# Sequence changes in a minibinder against an RGS domain-containing protein

The target is an RGS domain-containing protein from Bilateria.

Target sequence: MMRSTAGRNLFREFLRTEYSEENLLFWLACEDLKNEQNKKLVEEKARTIYEDYISILSPKEVSLDSRVREVINRNLLDPTPHMYEDAQLQIYTLMHRDSFPRFLNSQVFKTLLESTEESTNDS

Starting binder sequence: SEDEREERRLEARLLRAVREFQRLREAIAATPPGSPRNRELERAMYELQREFFIDLAKFRRVEERLARQ

Here is the predicted structure of the unmutated complex.
């Protein structure tokens, strides 16, 4: 239905206006890593997260304080499931404190809300 | 497919969350700042926001899987 397609477009627009979707994907990858019990997979996942989201050369780089980056660089020598927890918290805190209030005041939010209110009015 | 059904379920959850964000925002604005009721509502908003971002991340992963088919 057009509503489903419009919903996907609006969600993507939210990511573009407030955060690149890499912040959310980084967060999810870090959660996945914390649940990994196989040591070889922990090392592989940790390296993939670094190359995709931490490396300054990555087009999907997330924005992190230099102190958090330094801890990650040290832990890459002996990766653990929890090595990204401080970075993960920093990204979540930024989304909660800065981007979310802007989203609630944005035209994207208003448009999404009108979409849901049309369904409510039908009842 | 299972991924297509998951995508629709996540989308429905995200849209429902948008409606709840509005209700909580209005309720928060109607309470004295810092009151016990205000703090309860702010906590609920924070928890809803956290769930929303988790669902967005899962939604993106499902879309990536579908795009690779």
């Amino acid at each position: 239905m057009m509503r489903s397609t419009a919903g996907r477009n609006l969600f993507r627009e939210f990511l573009r206006t407030e955060y690149s979707e890499e912040n959310l994907l980084f967060w999810l990858a870090c959660e996945d890593l914390k649940n990994e019990q196989n040591k070889k997979l922990v090392e592989e996942k940790a390296r993939t997260i670094y190359e995709d989201y931490i490396s300054i050369l990555s087009p999907k780089e997330v924005s992190l304080d230099s102190r958090v980056r330094e801890v990650i660089n040290r832990n890459l020598l002996d990766p653990t499931p929890h090595m990204y927890e401080d970075a993960q918290l920093q990204i979540y805190t930024l989304m909660h404190r800065d981007s979310f209030p802007r989203f609630l005041n944005s035209q994207v939010f208003k448009t999404l809300l009108e979409s849901t209110e049309e369904s409510t009015n039908d009842s | 497919s299972e991924d297509e059904r998951e995508e629709r379920r996540l989308e429905a959850r995200l849209l429902r969350a948008v409606r709840e964000f509005q209700r909580l925002r209005e309720a928060i604005a109607a309470t004295p700042p810092g009151s016990p009721r205000n703090r309860e509502l702010e906590r609920a908003m924070y928890e809803l926001q956290r769930e929303f971002f988790i669902d967005l991340a899962k939604f993106r992963r499902v879309e990536e899987r579908l795009a690779r088919q």

All structures, and the effects attributed to each replacement, come from computational prediction rather than measurement.

## Glu11Asp and Phe52His

The variant with Glu11Asp in helix 1 and Phe52His in helix 2 is expected to be a weaker binder than the starting design. Asp11 trades target Ser4 for a salt bridge to Arg8. Binder positions 52 and 53 lose target Phe103 and Phe100, respectively, and this lost aromatic packing may outweigh the new charge pair.

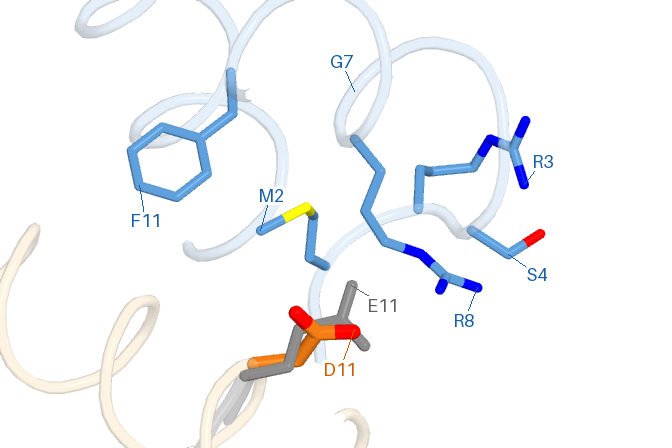
Glu11Asp near target Ser4 and Arg8, with the old side chain gray, the new one orange and target residues blue. Throughout, dashed lines are the polar contacts of just the one model drawn; the text counts only contacts that most of the models share.

## Leu15Lys and Arg19Met

Together, Leu15Lys and Arg19Met in helix 1 are predicted to destabilize the complex. Binder Leu15 lies against target Phe11, Leu112 and Thr116, whereas lysine keeps only Thr116. Met19 also touches Thr116 but lacks arginine's hydrogen bond to target Thr120. Either loss could contribute.

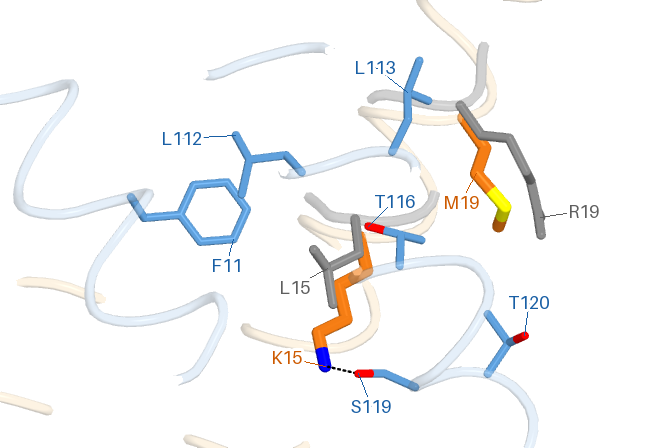
Leu15Lys and Arg19Met with target Phe11, Leu112, Thr116 and Thr120.

## Leu15Gln and Arg19Ser

Combining Leu15Gln with Arg19Ser leaves predicted stability about the same, and the starting sequence remains the working design. Ser19 only grazes the target, but Gln15 retains target Phe11 and adds Met2, while binder Glu11 reaches target Arg8. These gains may offset the lost contacts.

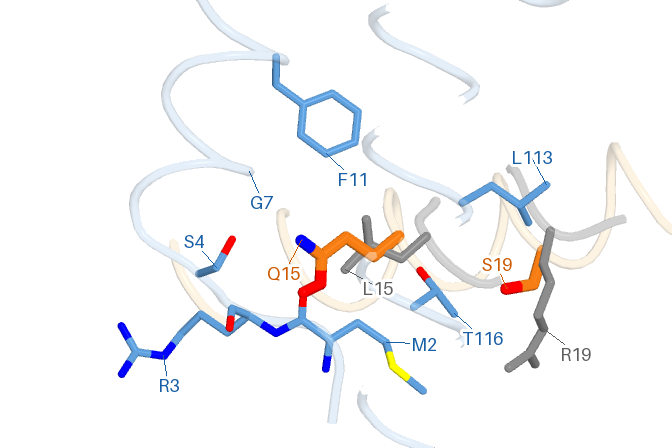
Leu15Gln and Arg19Ser with target Met2, Phe11, Leu113 and Thr116.

## Phe53Asp

On its own, Phe53Asp in helix 2 is expected to give a weaker binder. The phenylalanine ring sits among target Leu24, Met95 and Phe100. Aspartate keeps Leu24 and hydrogen-bonds to target Tyr19 but loses the others, suggesting that a small charged group suits this hydrophobic patch poorly.

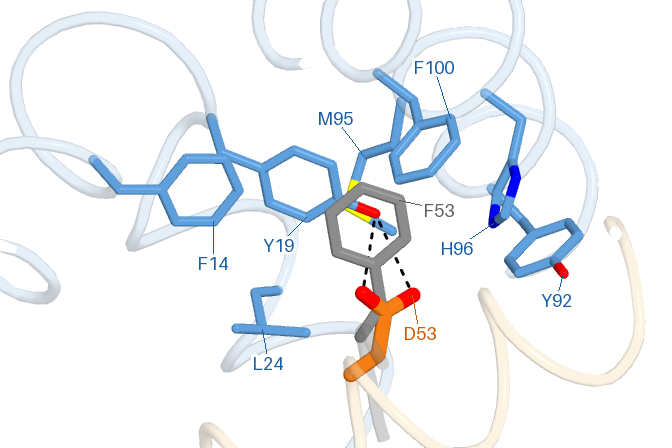
Phe53Asp among target Tyr19, Leu24, Met95 and Phe100.

## Glu47Val and Arg60Glu

The helix 2 replacements Glu47Val and Arg60Glu are predicted to stabilize the complex, and both enter the working design. Position 47 has no persistent target contact before or after. Glu60 adds contact with target Leu15 but turns a salt bridge with target Glu21 into a close approach of like charges, so the contacts do not readily explain the gain.

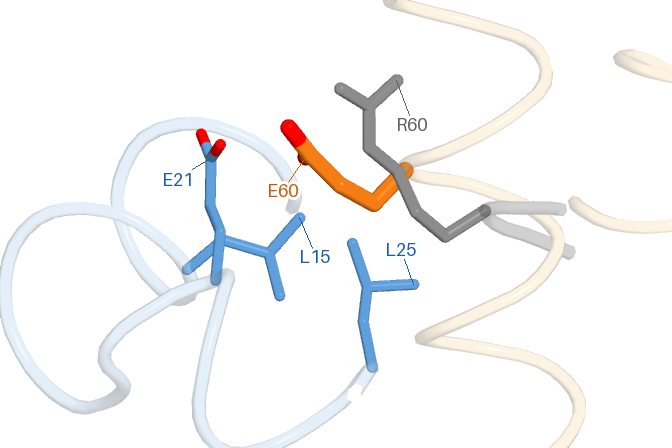
Arg60Glu beside target Leu15, Glu21 and Leu25.

## Glu60Lys

Restoring a positive charge through Glu60Lys is predicted to destabilize the complex. Lysine nevertheless keeps target Leu15 and forms a salt bridge with Glu21, while binder Phe53 gains target Trp27. The contacts leave the decline unexplained, showing that an apparent charge match can mislead.

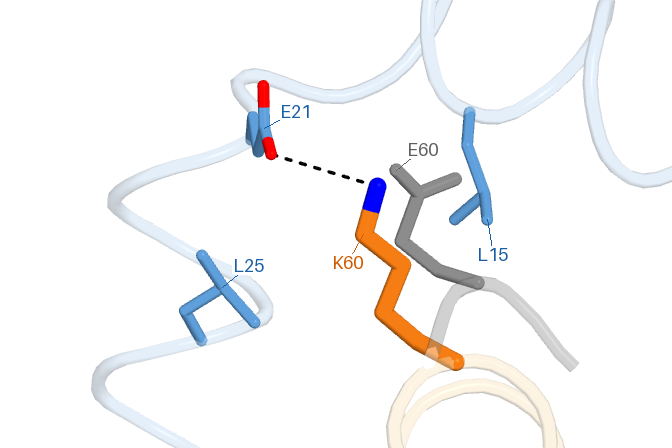
Glu60Lys beside target Leu15, Glu21 and Leu25.

## Leu56Ala

With Leu56Ala in helix 2, the variant is expected to be a stronger binder and becomes the working design. Leucine touches target Phe11, Phe14, Leu15, Tyr19 and Leu24, while alanine reaches only Leu15. Elsewhere, binder Glu11, Phe53 and Lys58 gain contacts with target Arg8, Trp27 and Leu28, respectively, as other contacts disappear. The smaller side chain may let the helices settle differently.

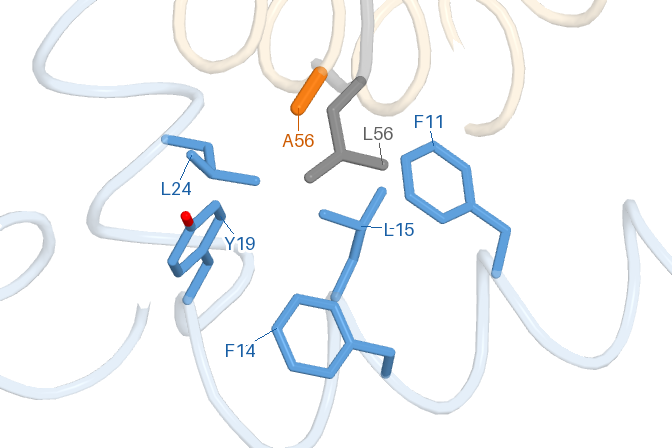
Leu56Ala with target Phe11, Phe14, Leu15, Tyr19 and Leu24.

## Tyr46Phe and Glu64Asn

Tyr46Phe and Glu64Asn, both in helix 2, have little predicted effect on stability and are not retained. Phe46 keeps target His96 and adds packing and a backbone hydrogen bond with Tyr92, while Asn64 removes a like charge near target Glu21. Binder Glu7 and Glu11 lose contacts, possibly cancelling the benefit.

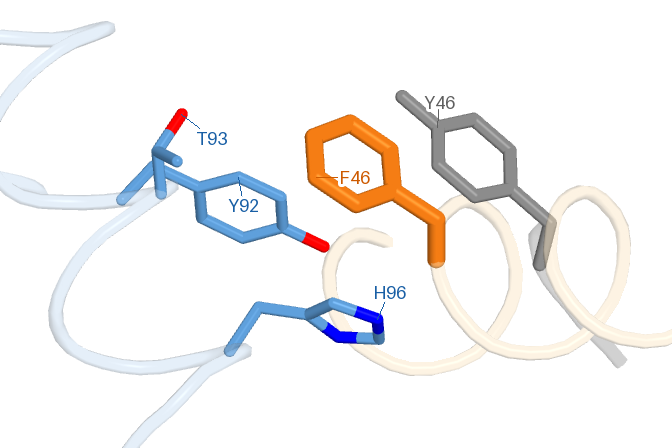
Tyr46Phe next to target Tyr92, Thr93 and His96.

## Arg19Leu and Phe53Arg

Pairing Arg19Leu with Phe53Arg is predicted to destabilize the complex greatly. In the working design, Arg19 touches target Thr116, and Phe53 nestles among target Leu24, Trp27, Tyr92 and Met95. The variant cannot be placed reliably, so its contacts are unknown. A charge in that hydrophobic patch is a plausible cause, though not an isolated one.

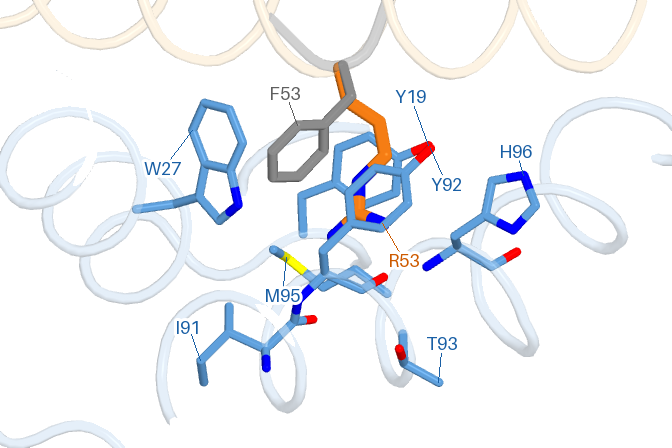
Phe53Arg, with the variant laid onto the earlier design's pose, near target Trp27, Tyr92 and Met95.

## Ala57Leu and Glu63Asp

A much weaker binder is expected from Ala57Leu with Glu63Asp in helix 2. Leu57 keeps target Leu24 but loses Leu28. Asp63 gives up packing against target Arg12, yet keeps that salt bridge and adds another to Arg8. Leucine's bulk may hinder a close fit, although the shorter acid could also matter.

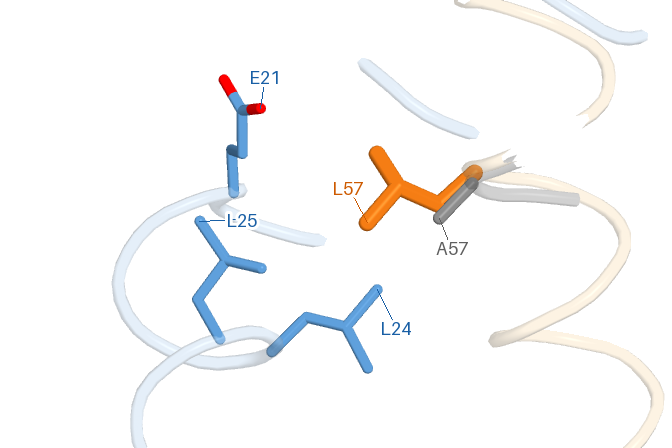
Ala57Leu, with the old binder laid onto the new pose, near target Glu21, Leu24 and Leu25.

## Gln49Ser and Phe53Ile

Gln49Ser and Phe53Ile in helix 2 are predicted to destabilize the complex severely. Ser49 preserves the hydrogen bond to target His96 and contact with Phe100, but no longer lies against the histidine. Ile53 keeps target Met95 and gains Tyr19 while losing Leu24, Trp27 and Tyr92. Shrinking both neighbours probably leaves this surface poorly covered.

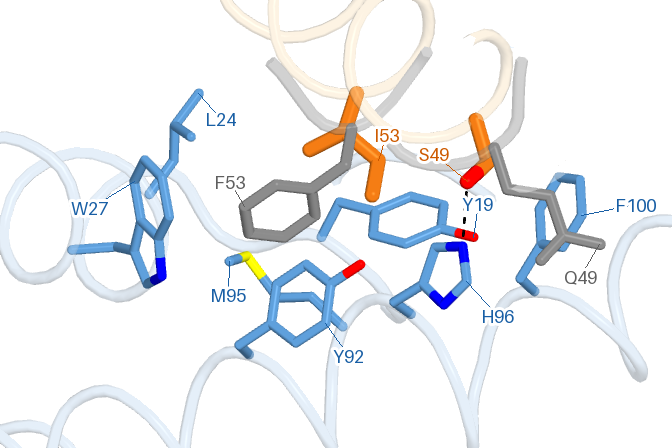
Gln49Ser and Phe53Ile with target Tyr19, Trp27, Met95, His96 and Phe100.

## Glu11Arg and Phe59Leu

The variant carrying Glu11Arg and Phe59Leu is expected to be a far weaker binder. Glu11 forms a salt bridge with target Arg8, and Phe59 in helix 2 rests against target Arg8, Phe11 and Arg12. Neither new residue holds a lasting contact, and the binder shifts. Charge repulsion and loss of the ring may both contribute.

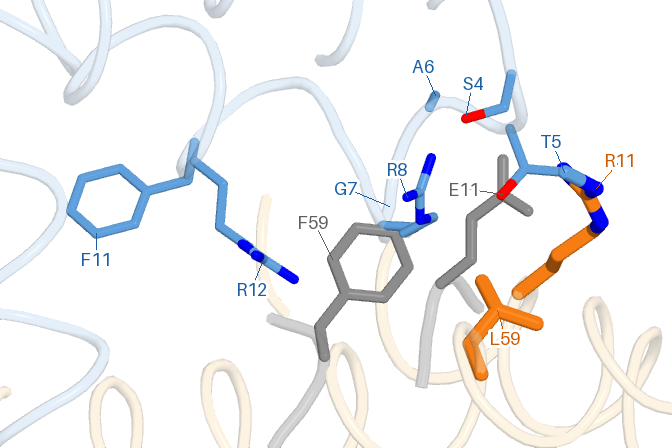
Glu11Arg and Phe59Leu near target Ser4, Arg8, Phe11 and Arg12.

## Gln49Met and Ile54Leu

Introducing Gln49Met and Ile54Leu into helix 2 is predicted to stabilize the complex, and both are carried forward. Met49 gives up the hydrogen bond to target His96 but contacts Tyr92 as well as His96 and Phe100. Leu54, like isoleucine, touches target Trp27. The binder shifts, bringing its Tyr46 against target Tyr92. Flexible, nonpolar methionine plausibly suits this aromatic cluster, though Leu54 may share the credit.

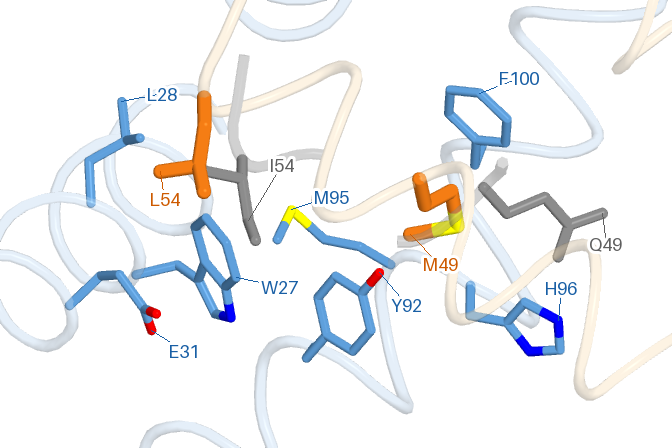
Gln49Met and Ile54Leu with target Trp27, Tyr92, His96 and Phe100.

## Glu42Lys and Glu60Ala

Glu42Lys with Glu60Ala, both in helix 2, is expected to yield a much weaker binder. In the working design, Glu42 hydrogen-bonds to target His96, while Glu60 now hydrogen-bonds to target Asn9 and pairs with Arg12. The variant loses these interactions and moves, with Ala60 merely brushing target Glu21 and Leu25. Either glutamate may help hold the binder in place.

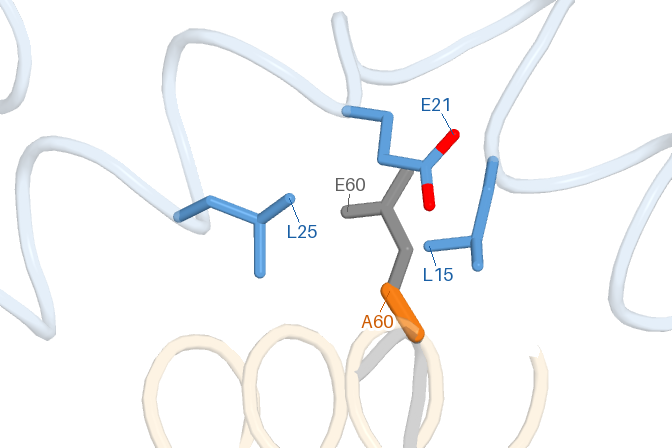
Glu60Ala, with the old binder laid onto the new pose, near target Leu15, Glu21 and Leu25.

## Gln22Val and Glu42Lys

When Gln22Val in helix 1 accompanies Glu42Lys, the prediction is a sharply destabilized complex. Gln22 previously touches target Leu113, but no dependable arrangement emerges for the variant. Glu42Lys recurs in a large decline, which suggests that the bond to target His96 matters, although this replacement is not tested alone.

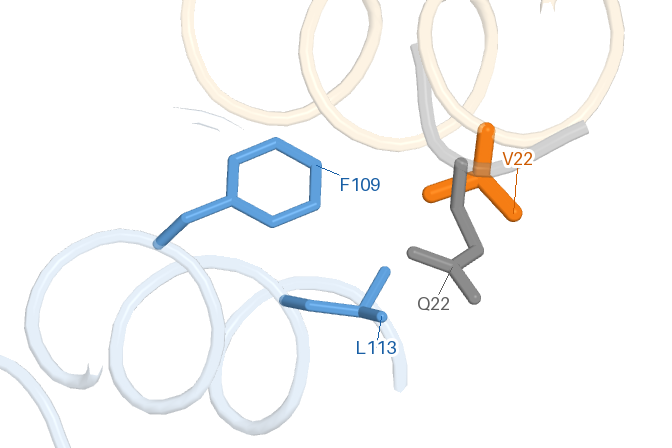
Gln22Val with target Phe109 and Leu113.

## Phe21Leu and Phe53Ile

Expected binding is essentially unchanged by Phe21Leu in helix 1 with Phe53Ile, and neither is kept. Leu21 preserves contact with target Phe100, Leu104 and Phe109. Ile53 loses target Tyr92, Met95 and Phe100 but keeps Phe11, Leu24 and Trp27 and adds Leu28. Isoleucine may be tolerated here because binder position 49 holds methionine rather than serine.

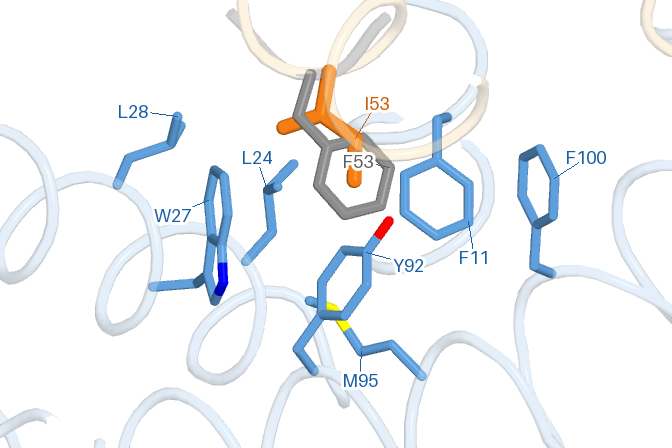
Phe53Ile among target Phe11, Leu24, Trp27, Leu28 and Tyr92.

## Leu15Lys and Arg25Asn

The helix 1 pair Leu15Lys and Arg25Asn is expected to make a stronger binder and joins the working design. Binder Leu15 by now touches only target Thr116, and lysine adds Ala6 and a hydrogen bond to Ser119. Asn25 loses a hydrogen bond to the backbone of target Leu104 but still touches it and bonds to Asn105. The contrast with the earlier Lys15 variant may reflect the shifted binder or the different accompanying replacement.

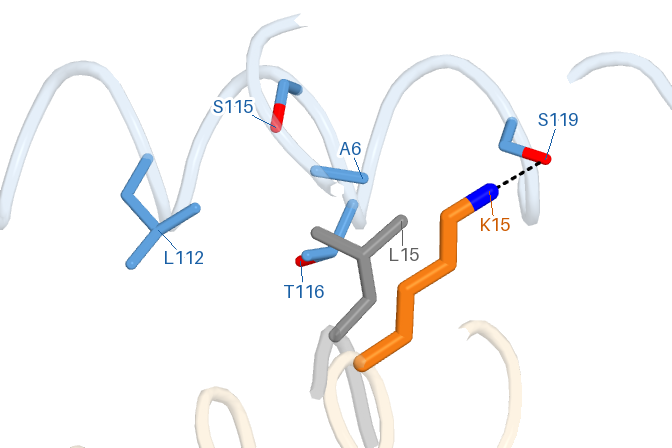
Leu15Lys near target Ala6, Thr116 and Ser119.

## Ala57Asn

Ala57Asn is predicted neither to stabilize nor to destabilize the complex appreciably, so alanine stays. Both side chains touch target Leu28, suggesting room for a modest polar group that adds little.

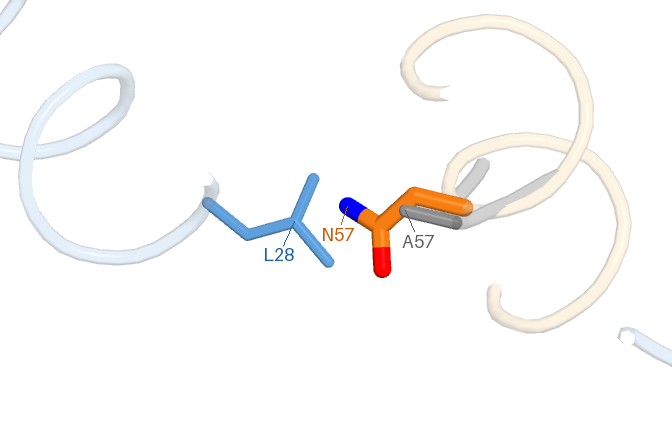
Ala57Asn beside target Leu28.

## The resulting design and what the target favors

The best design carries Leu15Lys, Arg25Asn, Glu47Val, Gln49Met, Ile54Leu, Leu56Ala and Arg60Glu, and is expected to be a far stronger binder than the starting design.

Final binder sequence: SEDEREERRLEARLKRAVREFQRLNEAIAATPPGSPRNRELERAMYVLMREFFLDAAKFERVEERLARQ

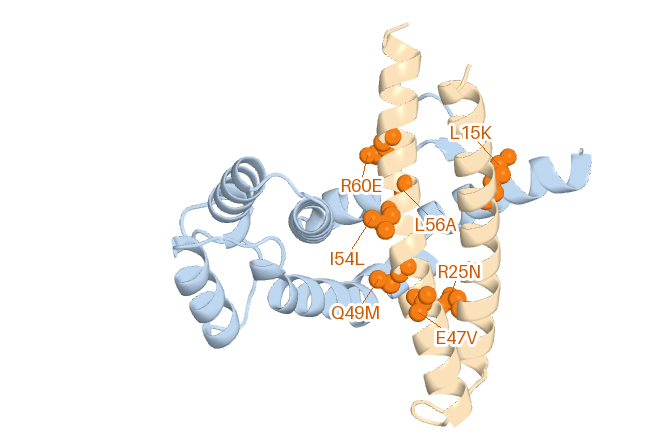
The final complex, with the target pale blue, the binder pale orange and side chains that differ from the start as orange spheres.

The predictions favor a hydrophobic centre on helix 2, where Met49, Phe53 and Leu54 together cover target Leu24, Trp27, Tyr92, Met95 and Phe100. On helix 1, Val18 and Phe21 supply nonpolar contact around target Phe109, with leucine apparently tolerated at 21. Alanine is preferred to leucine at binder position 56, and alanine or asparagine serves at 57.

Around this centre, the favored design places polar side chains: binder Lys15 meets target Ser119, Asn25 meets target Asn105, and Glu42 meets target His96. Binder Arg50, Glu60 and Glu63 form salt bridges with target Glu31, Arg12 and Arg3, respectively.

The predictions disfavor charge at binder position 53 and lysine at 60. On evidence from paired replacements only, they also discourage lysine at 42, leucine at 57, shrinking 49 and 53 together, and reversing the charge at 11 while removing the ring at 59.